A binder for this site on the MmcQ/YjbR family DNA-binding protein had to reconcile different kinds of chemistry. The largely helical surface presented nonpolar side chains, which gain from being covered, among acidic and basic ones, which are costly to remove from water without a polar partner.

The target sequence was: MATWEDVRRIALALPETGEKLSWGTPQWHVKGKGFVWDRPLRQSDGLDERGPILGVRVADEGVKQALIADDPAVFFTIPHFDGYPAVLLRLDRIGVPELDEVITEAWLLKAPKKLAREFLAQQ

The starting design, an 89-residue minibinder, was: SEELARLKRRILTLAYLIARESAEISAAFREAGPGNFPEAREQFRRIQNAYRETYRRYRRGRNVMTAAELREIIREFEGFLAALRRMQQ

This is the structural model for those sequences.
């Protein structure tokens, strides 16, 4: 199962990626654009769940729903993110190889086009 | 194997390109306003739905797919990308 150290290691291995605190929780960004973040649930979110939750940028609502449909034990959403291209995942229920893929896909969506193309050419 | 890794890299590249084209088309429809170009909007919806079905199939099976199965995913993604690009011409 994945941990916050796995998130940090995967994210910081990506080109031009850094970590910063936003309201006391970590966010990972590429050239100033956030792509994954620590997102603890709030009472207003409508779920009483306390496990480690990672917010992840995805391509669109359809991809979000596809992830949730295929693995609802891992992927979910809340009303706050309705219509927003992000999905939440339960970090303690995802394997590290899948976490790597999800974080890398999010990074590609937020990276400048030239940087994304260079990364893909070297894979 | 090296072949499987190469095929998965191609899939990753195609997924990225499809996401970019889809975002551009979505932005064009937002600018045009609701109710405009209903046939094109329906075509876009069909392409997106078909892509998402193939993407879901890839995600479900990616760790156990053969090279032939991965090449099938690639052919489908290439078709979706081509269709999206034709919409913008």
């Amino acid at each position: 199962m994945a941990t916050w150290e796995d998130v940090r290691r995967i994210a910081l291995a990506l080109p031009e990626t850094g970590e910063k605190l936003s309201w006391g929780t970590p966010q990972w960004h590429v050239k100033g654009k956030g792509f994954v973040w620590d997102r603890p649930l709030r009472q207003s979110d409508g779920l009483d769940e306390r496990g480690p939750i990672l917010g992840v940028r995805v391509a669109d609502e359809g991809v979000k729903q596809a992830l949730i449909a295929d693995d609802p034990a891992v992927f979910f959403t809340i009303p706050h993110f309705d219509g927003y291209p992000a999905v939440l995942l339960r970090l303690d229920r995802i394997g590290v190889p899948e976490l790597d893929e999800v974080i890398t896909e999010a990074w590609l969506l937020k990276a400048p086009k030239k940087l994304a193309r260079e990364f893909l050419a070297q894979q | 194997s090296e072949e499987l890794a190469r095929l998965k890299r191609r899939i990753l590249t195609l997924a990225y390109l499809i996401a970019r084209e889809s975002a551009e088309i979505s932005a064009a429809f937002r600018e045009a306003g609701p109710g405009n170009f209903p046939e094109a909007r329906e075509q876009f919806r069909r392409i997106q739905n078909a892509y998402r079905e193939t993407y879901r199939r890839y995600r479900r099976g990616r760790n156990v797919m053969t090279a032939a199965e991965l090449r099938e995913i690639i052919r489908e993604f290439e078709g979706f990308l081509a269709a999206l690009r034709r919409m913008q011409q």

All structures and effects on binding described here were computed by a predictive model, and none was measured experimentally. Each mutant was built from, and compared with, the incumbent, meaning the best design up to that point.

The first mutant was L12M/Y55I. In helix 1 of the binder, L12 lay against target L108 and L120, while Y55 in helix 2 touched target V63 and hydrogen-bonded to E105. The mutant was predicted to be a worse binder than the incumbent. It could not be placed reliably on the target, so no contacts were available to explain the loss.

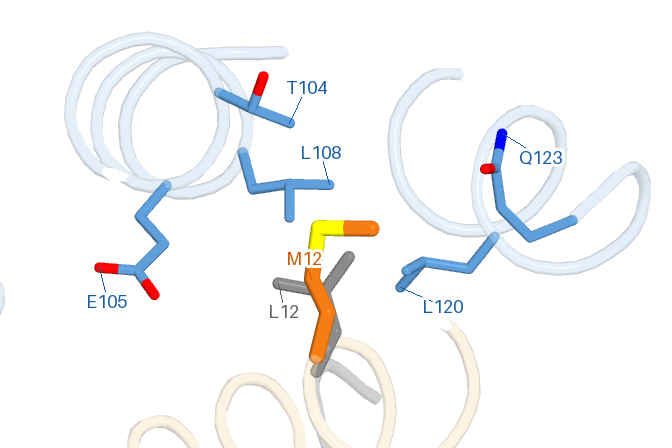
L12M near target T104, E105, L108, L120 and Q123, with the old side chain in gray, the new one in orange and target residues in blue. These views use one predicted model apiece and draw its polar contacts as dashes; the text counts only contacts that most of the models share.

T13R/R56Y altered two marginal contacts, those of binder T13 with target L120 and of binder R56 with target A66, A69 and D70. In silico, affinity was about unchanged. Both new side chains rested more fully on those same partners, suggesting that added contact here was not sufficient for a gain.

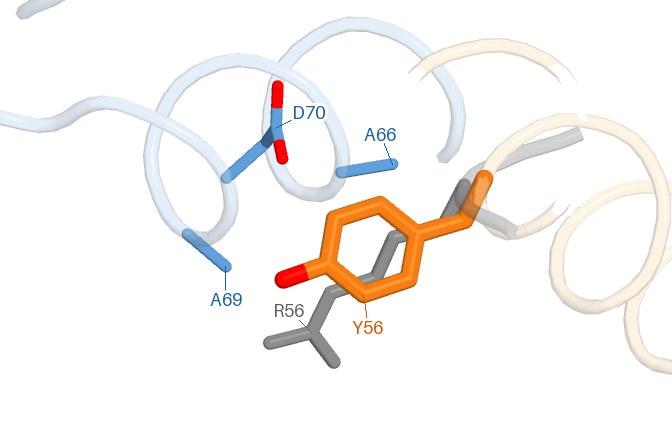
R56Y beside target A66, A69 and D70.

R56H/R60N replaced the same lightly engaged R56 together with its helix 2 neighbour R60, which formed a salt bridge with target D70. The prediction was reduced binding. No dependable bound structure emerged, although removing two positive charges near an aspartate offered a plausible cause.

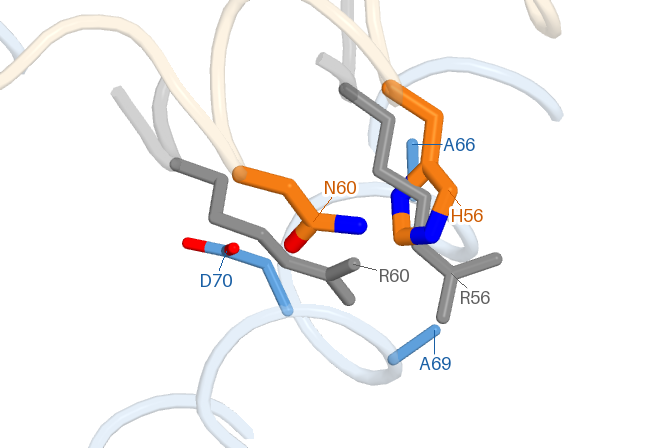
R56H/R60N beside target A66, A69 and D70.

In R9N/R52G, the binder gave up an arginine that lay against target Q123 and another that paired with target D60 and covered G62. This mutant was predicted to be a far better binder and became the incumbent. N9 retained the Q123 contact, G52 only grazed target G62 and A66, and binder R56 gained a hydrogen bond to the backbone of target A69. R52 may have fitted poorly despite its salt bridge, but the contacts did not readily explain so large a gain, and neither substitution was tested alone.

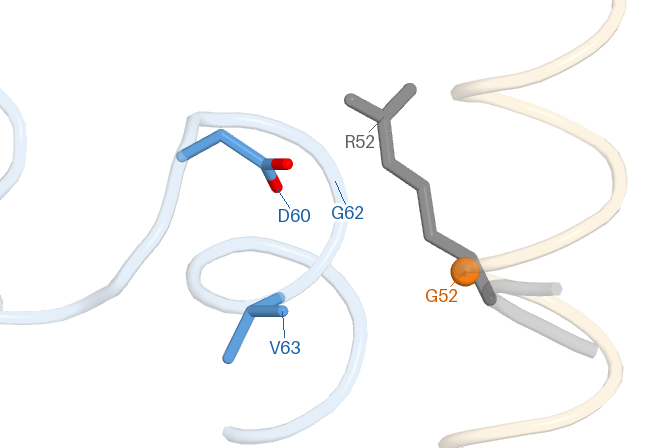
R52G opposite target D60, G62 and V63.

Y55H/R60N changed the binder tyrosine, which now touched target V63 and L67 and hydrogen-bonded to E105, along with the arginine paired with target D70. Computed affinity fell sharply. H55 scarcely reached E105, N60 held D70 by a hydrogen bond instead of a salt bridge, and binder R56 lost its backbone bond. The shorter side chains probably sacrificed both nonpolar coverage and charge attraction.

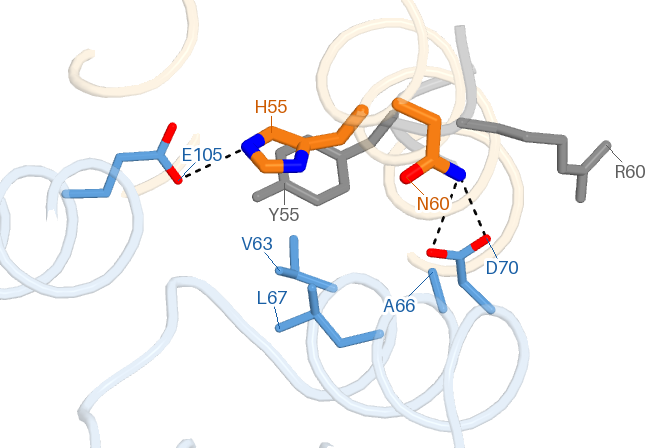
Y55H/R60N with target V63, A66, L67, D70 and E105.

L17E/G52Y acted where binder L17 brushed target R117 and binder G52 lay close to target G62 and A66. The model indicated greatly enhanced binding, and both substitutions were carried forward. E17 formed a salt bridge with R117, while Y52 lay across target D60, G62 and V63 and hydrogen-bonded to D60. Elsewhere, binder R62 gained a salt bridge to target E98, and binder Y55 lost its bond to target E105. Both substitutions plausibly helped, glutamate by matching a charge and tyrosine by covering a surface better suited to a flat ring than to arginine.

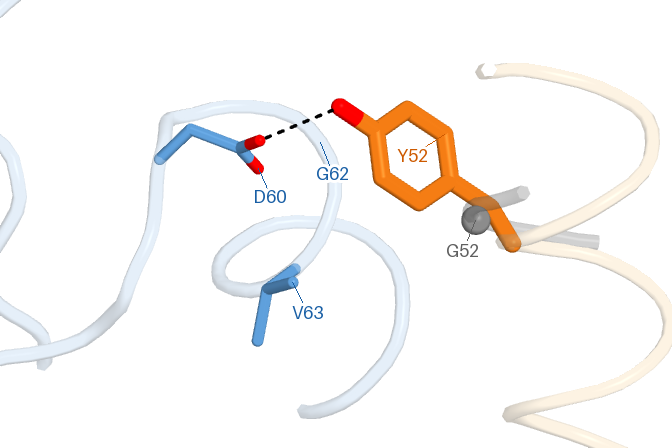
G52Y opposite target D60, G62 and V63.

L12Y/R60E enlarged the binder leucine seated among target E105, L108 and L120, and reversed the charge of R60, by then only loosely associated with target D70. The mutant was expected to be a far worse binder than the incumbent. Y12 left both leucines for target E101 and E105, hydrogen-bonding to the former, and binder T13 lost its hold on L120. E60 sat near the similarly charged D70. Lost hydrophobic packing and repulsion could each have contributed.

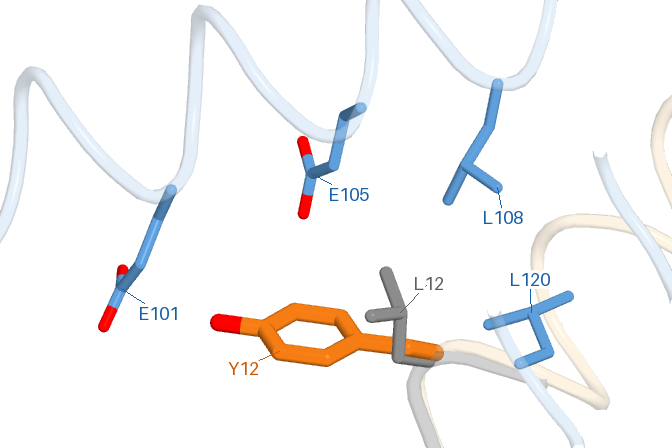
L12Y among target E101, E105, L108 and L120.

R60Q/F80Y neutralised that same arginine near target D70 and altered binder F80, a helix 3 residue without persistent target contact. In silico, the pair left affinity essentially unaltered. Q60 skimmed D70, and Y80 remained unengaged. The positive charge at position 60 thus appeared dispensable in this background.

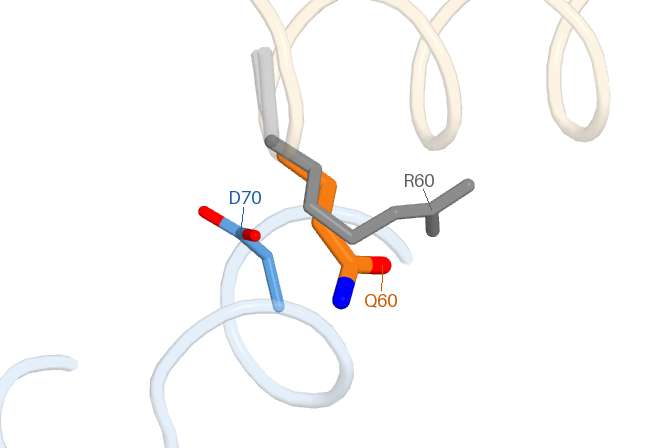
R60Q beside target D70.

T13L/R62K replaced binder T13, now resting on target L120, and binder R62, which bridged target E98 and E101. Binding was predicted to weaken. L13 kept the L120 contact, but K62 paired only with E101. Binder N9 also lost a hydrogen bond to the L120 backbone, although binder R56 gained a salt bridge to target D70. Lysine may have been less able than the broad guanidinium group of arginine to span two carboxylates, though its effect was not isolated.

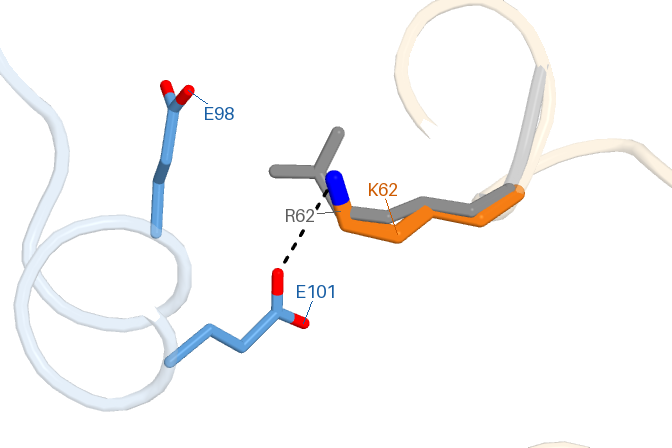
R62K facing target E98 and E101.

Q48K/R56W involved two helix 2 residues, Q48 at the fringe of target D60 and R56 against target A66. The mutant was modelled as about as good a binder as the incumbent. K48 found no lasting partner, whereas W56 spread over target A66, A69 and D70. As with tyrosine earlier, the ring's extra packing may merely have compensated for removing a positive charge near D70.

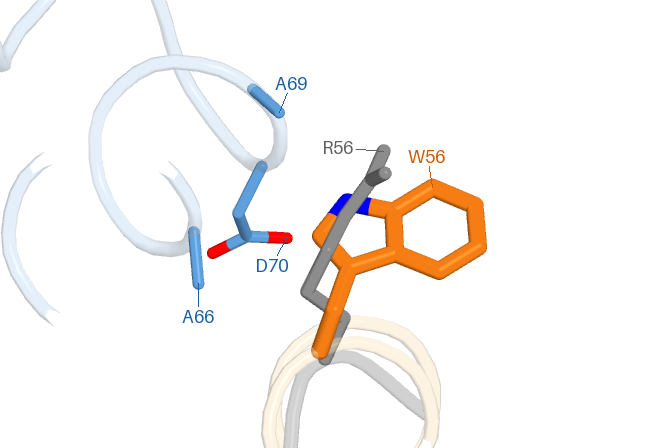
R56W beside target A66, A69 and D70.

L12Y/R20Q again changed the leucine contacting target E105, L108 and L120, this time with binder R20, which leaned on target K113 and brought its positive charge near both K113 and R117. Computed affinity declined. Y12 once more touched target E101 and E105 without the leucines, Q20 hardly met the basic pair, and binder Y16 gained contact with R117. Since glutamine should have eased repulsion, the tyrosine was the likelier liability.

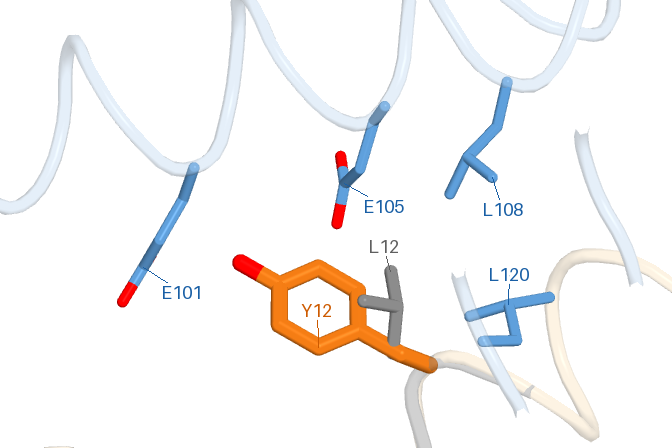
L12Y with target E101, E105, L108 and L120.

E17L/R20V removed both the binder's salt bridge to target R117 and its arginine near target K113 and R117. The prediction was no appreciable change in binding. L17 and V20 made only glancing contacts. Binder E24 gained a salt bridge to K113 and binder Y55 regained its bond to target E105, while binder N9 lost its backbone bond. The loss of an attraction may have cancelled relief from a repulsion.

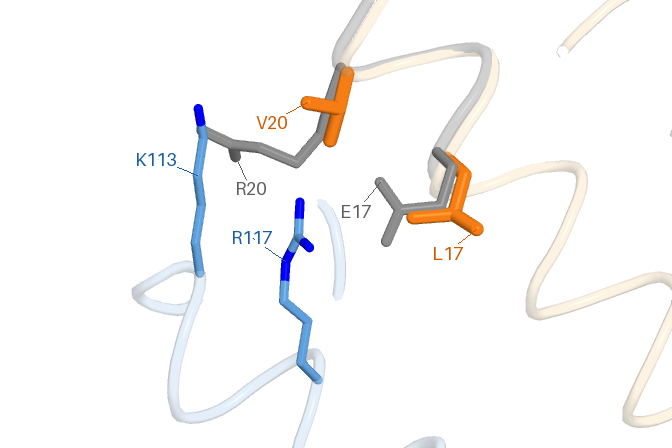
E17L/R20V opposite target K113 and R117.

R56Q/R62E exchanged the binder arginines that lay on target A66 and bridged target E98 and E101, respectively. The mutant was predicted to bind less well than the incumbent. Q56 settled against target A69 and D70, and E62 placed a negative charge beside E101. That repulsion probably contributed, and new bonds from binder Y55 and R59 to target E105 did not rescue the design.

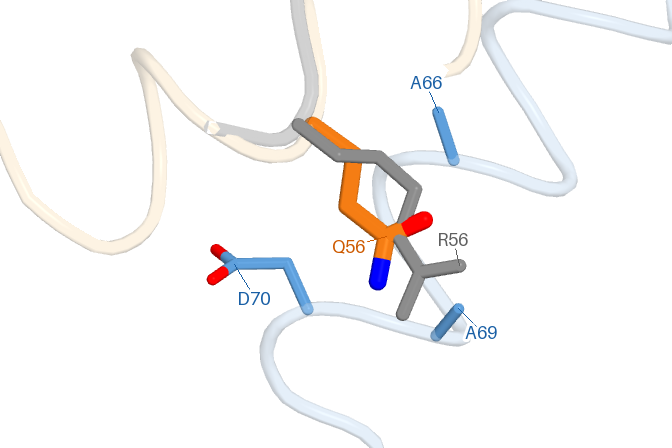
R56Q beside target A66, A69 and D70.

Y16E/R56Y replaced the helix 1 tyrosine lying on target L108, A116 and L120, together with the arginine on target A66. In silico, affinity dropped steeply, and the model found no trustworthy binding arrangement. Because R56->Y had been tolerated in an earlier background, the likelier cause was Y16->E, which offered a carboxylate to a hydrophobic patch.

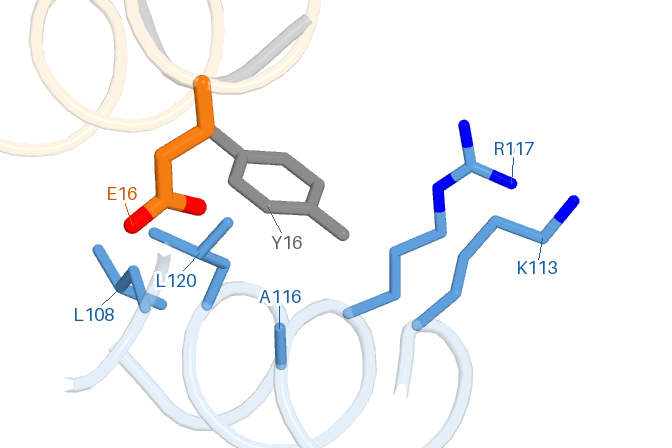
Y16E, superposed on the earlier design's pose, with target L108, K113, A116, R117 and L120.

A15M/R20V lengthened binder A15, which had no consistent target partner, and removed the arginine near target K113 and R117 while retaining binder E17. Binding was predicted to improve, making this mutant the incumbent. M15 lightly touched target E105, V20 rested against K113, and salt bridges formed from binder E24 to K113 and from binder R56 to target D70. Relief of repulsion with the E17 salt bridge intact would fit both V20 mutants, although a contribution from methionine could not be excluded.

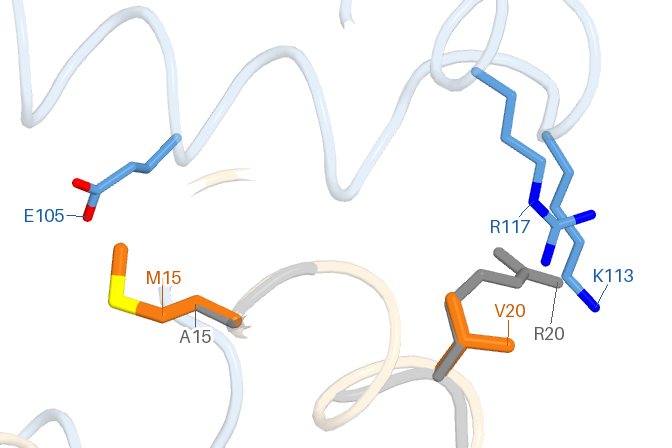
A15M/R20V with target E105, K113 and R117.

L4V/Y16W shortened binder L4, which lay outside the interface, and enlarged the ring covering target L108, A116 and L120. The mutant was expected to bind about as well as the incumbent and was not retained. W16 preserved those contacts, reached target K113 and hydrogen-bonded to the L108 backbone, but binder E17 lost its salt bridge to target R117. These changes may have offset one another.

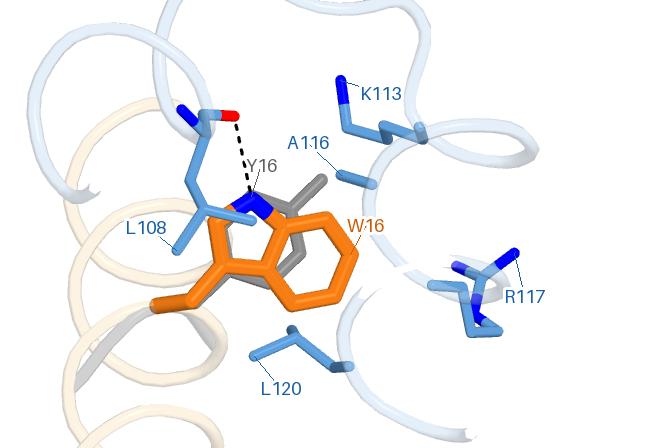
Y16W among target L108, K113, A116, R117 and L120.

The best design overall therefore carried R9->N/A15->M/L17->E/R20->V/R52->Y and was predicted to bind far better than the start, with a confidently modelled interface.

Its sequence was: SEELARLKNRILTLMYEIAVESAEISAAFREAGPGNFPEAREQFRRIQNAYYETYRRYRRGRNVMTAAELREIIREFEGFLAALRRMQQ

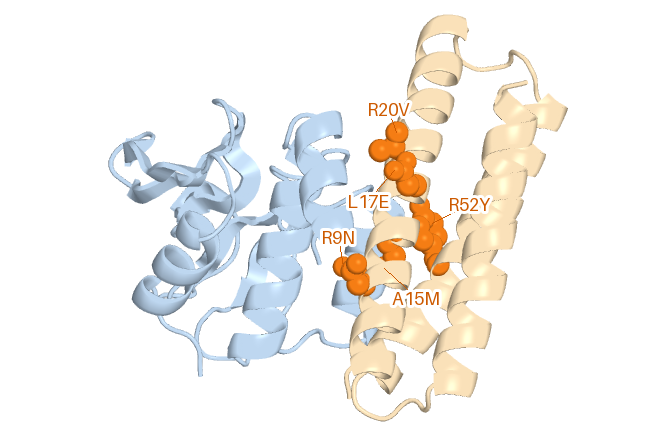
The final complex, with the target in pale blue, the binder in pale orange and side chains differing from the start as orange spheres.

Taken together, the predictions favoured two binder helices with nonpolar contacts flanked by complementary charges, although paired substitutions left individual contributions uncertain. On helix 1, they favoured leucine at position 12 and an aromatic residue at 16, either tyrosine or tryptophan, over target L108 and L120. Target K113 and R117 were best met by glutamates at binder positions 17 and 24 and an uncharged valine at 20, while asparagine at 9 could bond to the target backbone.

On helix 2, the predictions favoured tyrosines at 52 and 55 over the target surface from D60 to A66, and arginines at 59 and 62 against target E98 and E101, although position 59 was never varied. Binder positions 56 and 60 were more permissive, accepting large aromatic rings and glutamine, respectively, without evident benefit. The substitutions to avoid, on the evidence of mutants with weaker predicted binding, were methionine or tyrosine at 12, glutamate at 16, smaller residues at 55, lysine at 62, and acidic side chains at 60 or 62, where they faced the target's own carboxylates.